Swapping side chains on a minibinder for a DUF4258 protein

The target is a DUF4258 domain-containing protein from Burkholderiales.

Target sequence: MSQPTPIPLNDANMLRIIRELAQEPANVFVKKHARMRMKERSITLAQVVTCLRRGSIDEHAHESTGGDWRCTLRYQQAGDLVRVAAAIEKDESGQWIAVVTVF

Starting binder sequence: DEEYEDKKTELLRDANKIARFVRRAVKSPEYKEILDEAVMIFQEGLDPVLIEVLRRLAEAEDAKELRAMTRELKEQIERLKAQ

Here is the predicted structure of the unmutated complex.
């Protein structure tokens, strides 16, 4: 079976994937560290999801040691700045956004 | 403690995976919105009632059962919002 050319890792492709996934909250998984940072900074899940849907690249897309795509997004509204470190993770059931930490 | 937080994280990971599965099986946009709202709630609050309803949804054997469990999910969401 012929496979299409894999999409390249760059900011545009990563943002597109993130924005598509973030339309469904079940595709957004907040890891333990990020959950603790959200509580510490009084950042809500709604703010994190908004950053994933509307934010801009803060740290460029790159491949982690484990092979997952990673970037950092930022979003500012009404004086509130939220920065989200996100990874694209996957298994046999599909892929999702892992929120690794928030700033 | 750390073991508790690790187990909580595993539970949330599993709940999200179940929610993704159920969302693909549910055709109604209204039911998809109910599910999306439930995910937002249990990720912030870890409500065991919502997670159990979600688990039963994933085990639904026909469309009638799926609709009944989705209605129950909506009722639980409304209960939590009224508190």
């Amino acid at each position: 079976m012929s496979q299409p050319t894999p999409i390249p890792l760059n900011d545009a492709n990563m943002l597109r994937i993130i924005r598509e996934l973030a339309q469904e909250p079940a595709n957004v998984f907040v890891k333990k560290h990020a959950r603790m940072r959200m509580k510490e900074r009084s950042i809500t899940l709604a703010q994190v999801v908004t950053c994933l849907r509307r934010g801009s690249i803060d740290e460029h897309a790159h491949e982690s040691t484990g092979g997952d795509w990673r970037c950092t997004l930022r979003y500012q509204q009404a004086g509130d700045l939220v920065r989200v470190a996100a990874a694209i993770e996957k298994d046999e059931s599909g892929q999702w956004i892992a929120v690794v930490t928030v700033f | 403690d750390e073991e508790y937080e690790d187990k909580k994280t595993e539970l949330l990971r599993d709940a999200n995976k179940i929610a993704r599965f159920v969302r693909r099986a549910v055709k109604s946009p209204e039911y998809k919105e109910i599910l999306d709202e439930a995910v937002m709630i249990f990720q912030e609050g870890l409500d065991p009632v919502l997670i159990e309803v979600l688990r039963r949804l994933a085990e639904a054997e026909d469309a009638k059962e799926l609709r009944a469990m989705t209605r129950e999910l909506k009722e639980q969401i409304e209960r939590l919002k009224a508190q």

All structures and binding effects here are computed, not measured.

Are leucine in place of Lys8, aspartate in place of Thr9 and leucine in place of Lys17, all in the binder's first helix, likely to strengthen binding? Prediction: no, they probably weaken it greatly relative to the starting design. Lys8 sits near the like charge of target Arg35, Thr9 rests on target Phe29 and hydrogen-bonds to Arg35, and Lys17 forms a salt bridge with target Asp91. The variant has no reliable modelled placement, and no single swap can be blamed.

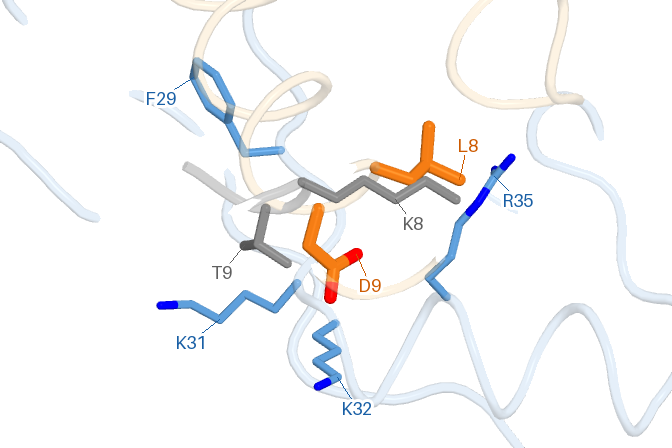
Aspartate in place of Thr9 and leucine in place of Lys8 near target Phe29, Lys32 and Arg35, with old side chains gray, new ones orange and target residues blue. Only one of the repeated predictions is pictured each time, with dashes for its possible hydrogen bonds; only those that persist from model to model count as bonds in the text.

Are tryptophan in place of both Asp6 and Thr9 and isoleucine in place of Met40 tolerated without loss of affinity? Prediction: no, much affinity is lost. Asp6 pairs with target Lys32, while Met40, in the second helix, lies against target Pro25, Leu45, Ala46 and Val49. Lost charge pairing or crowding by the large rings could explain why no dependable complex emerges.

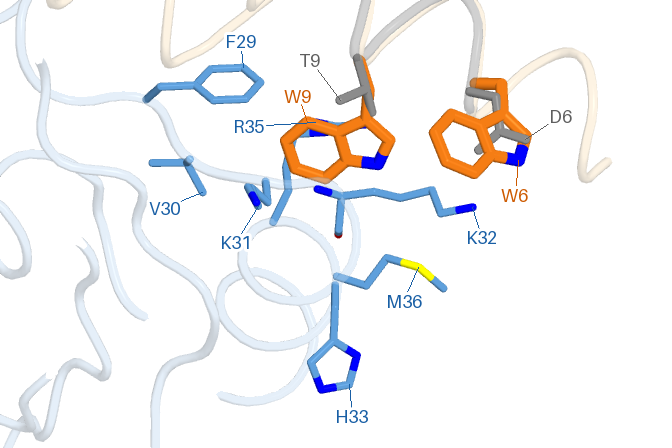
Tryptophan in place of Thr9 and Asp6, overlaid on the earlier pose near target Phe29, Lys32 and Arg35.

Is the variant with asparagine in place of Lys17, methionine in place of Arg23 and alanine in place of Gln43 a stronger binder? Prediction: no, it is far weaker. The original residues supply salt bridges to target Asp91 and Glu24 and, from Gln43, hydrogen bonds to the backbone of target Val28 and Val30. The replacements cannot reproduce this chemistry, and their placement is uncertain.

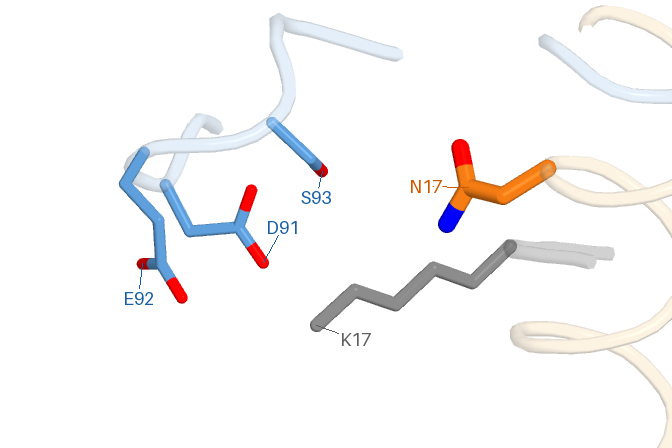
Asparagine in place of Lys17, overlaid on the earlier pose near target Asp91, Glu92 and Ser93.

Is alanine in place of Arg20 likely to strengthen binding? Prediction: no, it probably weakens it sharply. This first-helix arginine hydrogen-bonds to the backbone of target Ala26 and lies against Ala26, Asn27 and Trp96. Alanine has neither the reach nor a side-chain donor, which may be why the variant finds no convincing fit.

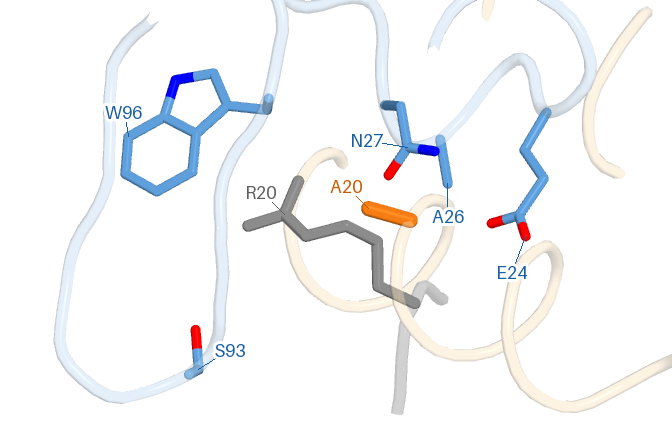
Alanine in place of Arg20, overlaid on the earlier pose near target Ala26, Asn27 and Trp96.

Is lysine in place of the binder's Ala25 tolerated without loss of affinity? Prediction: yes, and affinity even improves. Neither residue makes lasting contact with the target, so any benefit is presumably indirect. Elsewhere, binder Gln43 trades its backbone hydrogen bond to target Val30 for one to Pro25. This becomes the best design so far, and Lys25 is carried forward.

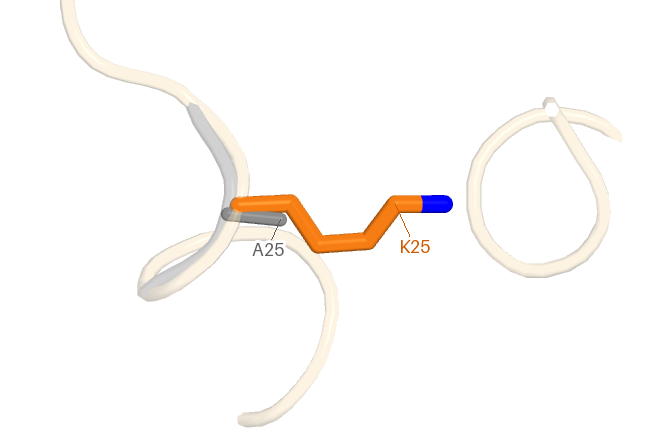
Lysine in place of Ala25, with no target residue close enough to draw.

Is the variant with aspartate in place of Thr9, leucine in place of Lys17 and arginine in place of Glu75 a stronger binder? Prediction: no, it is weaker than the best design so far. Asp9 stays on target Phe29, gains a salt bridge with Arg35, and rests on Lys32 while hydrogen-bonding to its backbone. However, Leu17 gives up target Asp91 and only grazes Ser93, and binder Asp6 stops packing against target Lys32. Position 75, in the fourth helix, has no steady contact either way.

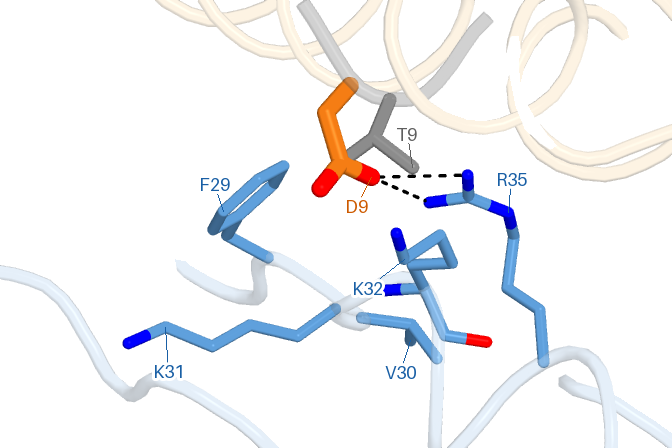
Aspartate in place of Thr9 beside target Phe29, Lys32 and Arg35.

Are leucine in place of Glu5, glutamate in place of Arg20 and glutamine in place of Arg23 likely to strengthen binding? Prediction: no, they probably weaken it severely. Glu5 pairs with target Arg35 and Lys39, and Arg23 with target Glu24, but neutral replacements cannot form salt bridges. Glutamate also cannot donate Arg20's hydrogen bond to target Ala26. No trustworthy arrangement remains to separate these effects.

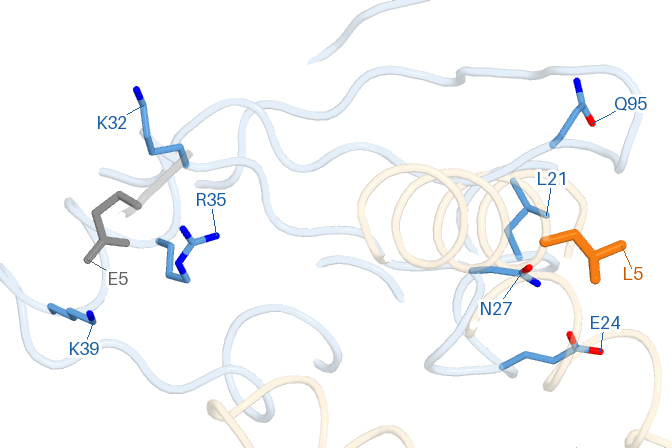
Leucine in place of Glu5, overlaid on the earlier pose near target Lys32, Arg35 and Lys39.

Is isoleucine in place of Arg13 tolerated without loss of affinity? Prediction: no, the loss is large. Arg13 lies against target Phe29, and with isoleucine the complex is no longer reliably modelled. A long, flexible, cationic side chain may suit that aromatic ring better than a short, branched one.

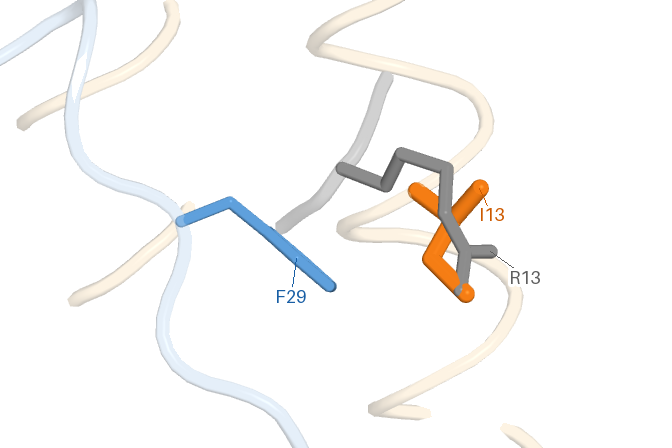
Isoleucine in place of Arg13 beside target Phe29.

Is the variant with only leucine in place of Lys17 a stronger binder? Prediction: no, it is weaker. The salt bridge to target Asp91 disappears, and leucine finds no lasting contact to replace it. Binder Glu5 also loses its pairing with target Lys39. In this setting, the positive charge appears useful.

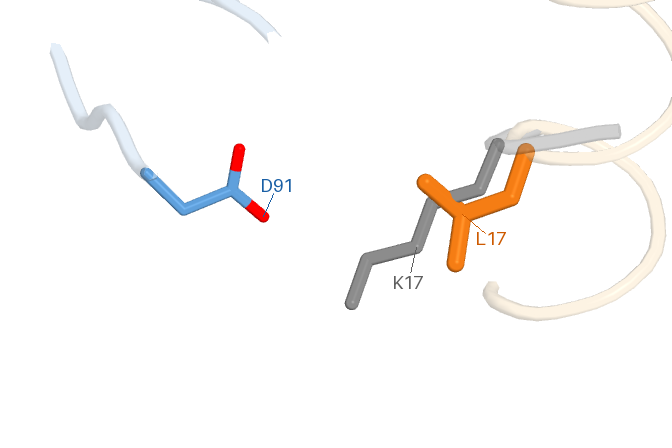
Leucine in place of Lys17 near target Asp91.

Are glutamate in place of Arg23, methionine in place of Arg24 and glycine in place of Asp36 likely to strengthen binding? Prediction: no, they probably weaken it greatly. Arg24 only brushes target Ser93, but Asp36 rests on target Pro25, and Arg23 pairs with target Glu24, which a glutamate would be expected to repel. The variant's position is unresolved, as is each swap's share of the loss.

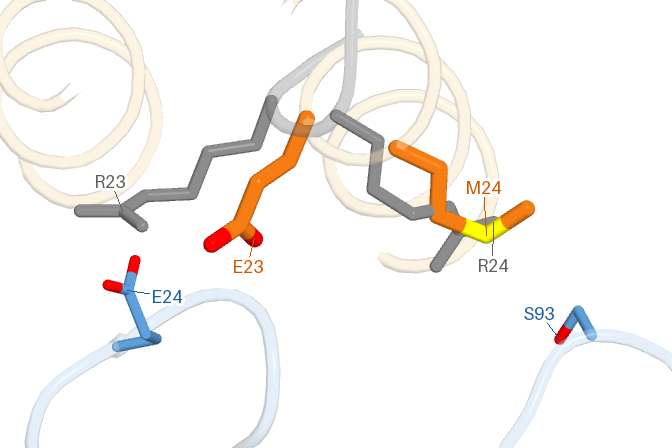
Glutamate in place of Arg23 and methionine in place of Arg24 near target Glu24 and Ser93.

Are serine in place of Thr9, leucine in place of Lys17 and tryptophan in place of Arg23 tolerated without loss of affinity? Prediction: no, affinity falls steeply. Serine keeps a hydroxyl but offers target Phe29 less surface, and the other swaps remove the partners of target Asp91 and Glu24. These losses may add up, though no credible complex is available to show it.

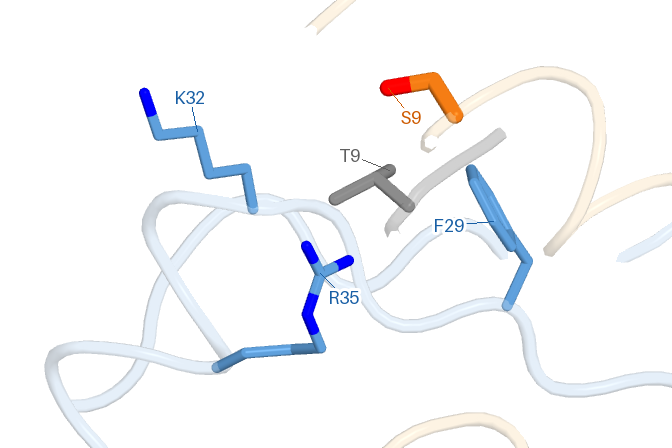
Serine in place of Thr9 near target Phe29, Lys32 and Arg35.

Is the variant with valine in place of Gln43 a stronger binder? Prediction: no, it is much weaker. Valine still touches target Leu45 but loses the hydrogen bonds to the backbone of Pro25 and Val28. This suggests that the glutamine's amide does work that nonpolar contact cannot replace.

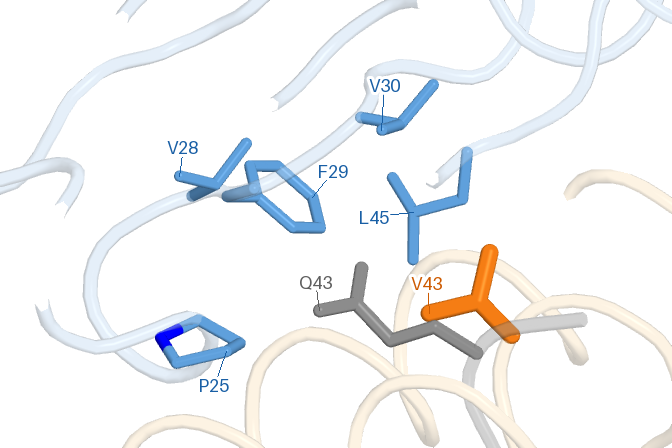
Valine in place of Gln43 near target Pro25, Val28 and Leu45.

Are aspartate in place of Thr9, leucine in place of Lys17 and alanine in place of Arg67 likely to strengthen binding? Prediction: yes, likely. Asp9 keeps contact with target Phe29, forms a salt bridge with Arg35 and hydrogen-bonds to the backbone of Lys32, while Leu17 merely skims target Ser93. Binder Leu12 now reaches target Phe29, Asn16 gains a bond to target Ala26's backbone, and Lys8 no longer sits close to target Arg35. Binder Glu5 does lose target Lys39, and Asp6 its packing on target Lys32.

Position 67, in the fourth helix, makes no steady contact before or after. The same swaps at 9 and 17 fare worse alongside Arg75, and the contacts do not explain why these remote positions matter. All three swaps are carried forward in the new best design so far.

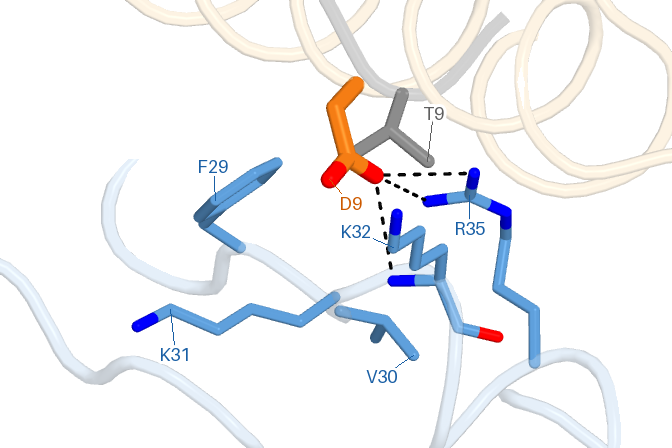
Aspartate in place of Thr9 beside target Phe29, Lys32 and Arg35.

Are threonine in place of Asp9, lysine in place of Leu17 and methionine in place of Lys81 tolerated without loss of affinity? Prediction: no, a great deal is lost. Thr9 trades the salt bridge with target Arg35 for a hydrogen bond and lets go of Lys32, while Lys17 scarcely reaches target Asp91. The recent gains at binder Leu12 and Asn16 vanish, and Lys8 again approaches target Arg35, although Glu44 gains a backbone bond to target Leu45. This hints that Asp9 helps, but the swaps at 17 and the noncontacting position 81 could contribute.

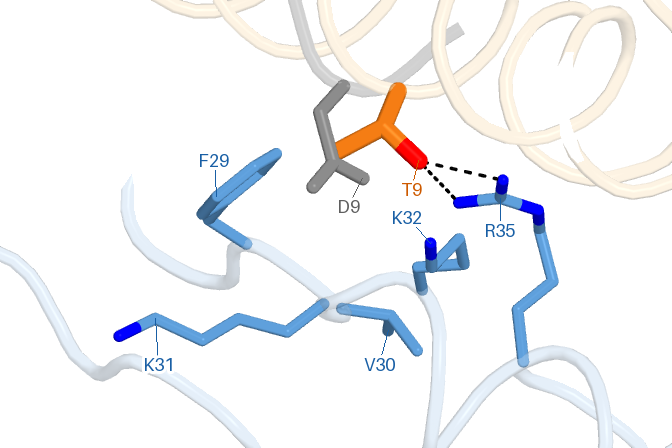
Threonine in place of Asp9 beside target Phe29, Lys32 and Arg35.

Is the variant with glycine in place of Asp36 a stronger binder? Prediction: no, it is far weaker. Asp36 sits against target Pro25, whereas glycine makes only glancing contact with Glu24 and Pro25. Glycine may also loosen the second helix, which carries Val39, Met40 and Gln43.

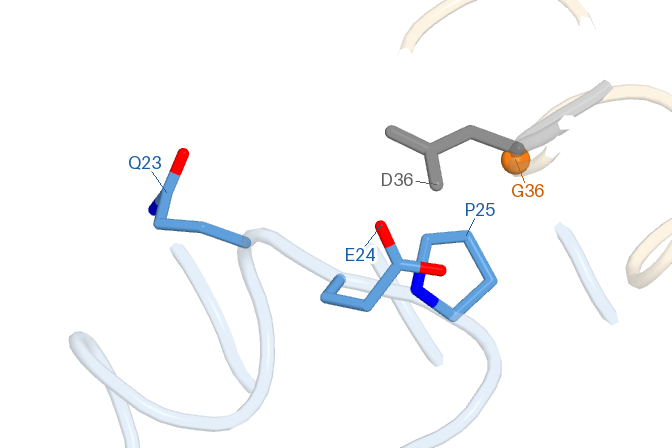
Glycine in place of Asp36 near target Gln23, Glu24 and Pro25.

Are tryptophan in place of Asp6, tyrosine in place of Arg24 and methionine in place of Val39 likely to strengthen binding? Prediction: no, they probably weaken it greatly. Asp6's salt bridge to target Lys32 cannot survive, Arg24's light touch on target Ser93 passes to an aromatic ring, and methionine may crowd the spot where Val39 meets target Pro25 and Ala26. With no secure placement, the cause stays open.

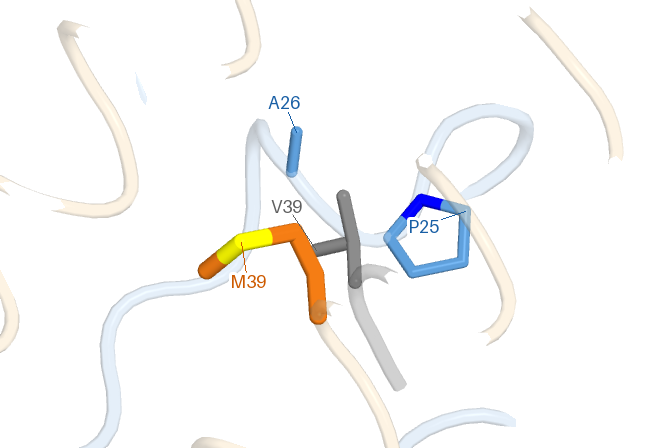
Methionine in place of Val39 beside target Pro25 and Ala26.

The best design overall has aspartate in place of Thr9, leucine in place of Lys17, lysine in place of Ala25 and alanine in place of Arg67. It is predicted to bind far better than the starting design, with a confidently modelled interface.

Final binder sequence: DEEYEDKKDELLRDANLIARFVRRKVKSPEYKEILDEAVMIFQEGLDPVLIEVLRRLAEAEDAKELAAMTRELKEQIERLKAQ

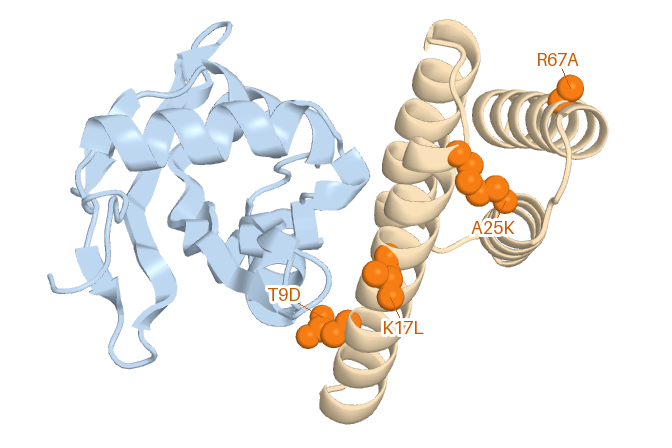
The final complex, with the target pale blue, the binder pale orange and side chains that differ from the start as orange spheres.

The predictions favor a first helix that presents acidic side chains (Glu2, Glu5, Asp6 and Asp9) to target Lys32 and Arg35, and covers target Phe29 with Leu12 and the long Arg13. Further along, they favor hydrogen-bond donors, Asn16 and Arg20, facing the target backbone around Ala26 and Val28, and a positive Arg23 opposite target Glu24. In the second helix, Asp36, Val39, Met40 and Glu44 cover the target surface from Pro25 and Ala26 to Leu45 and Val49, while Gln43's amide bonds to the target backbone.

The clearest things to avoid, each predicted to be very costly alone, are isoleucine at binder position 13, alanine at 20, glycine at 36 and valine at 43. Leucine at 17 is unfavorable alone despite its presence in the final design. Tryptophan at 6 or 9 and loss of Arg23 also fare badly, but only ever appear alongside other swaps, so those warnings are less certain.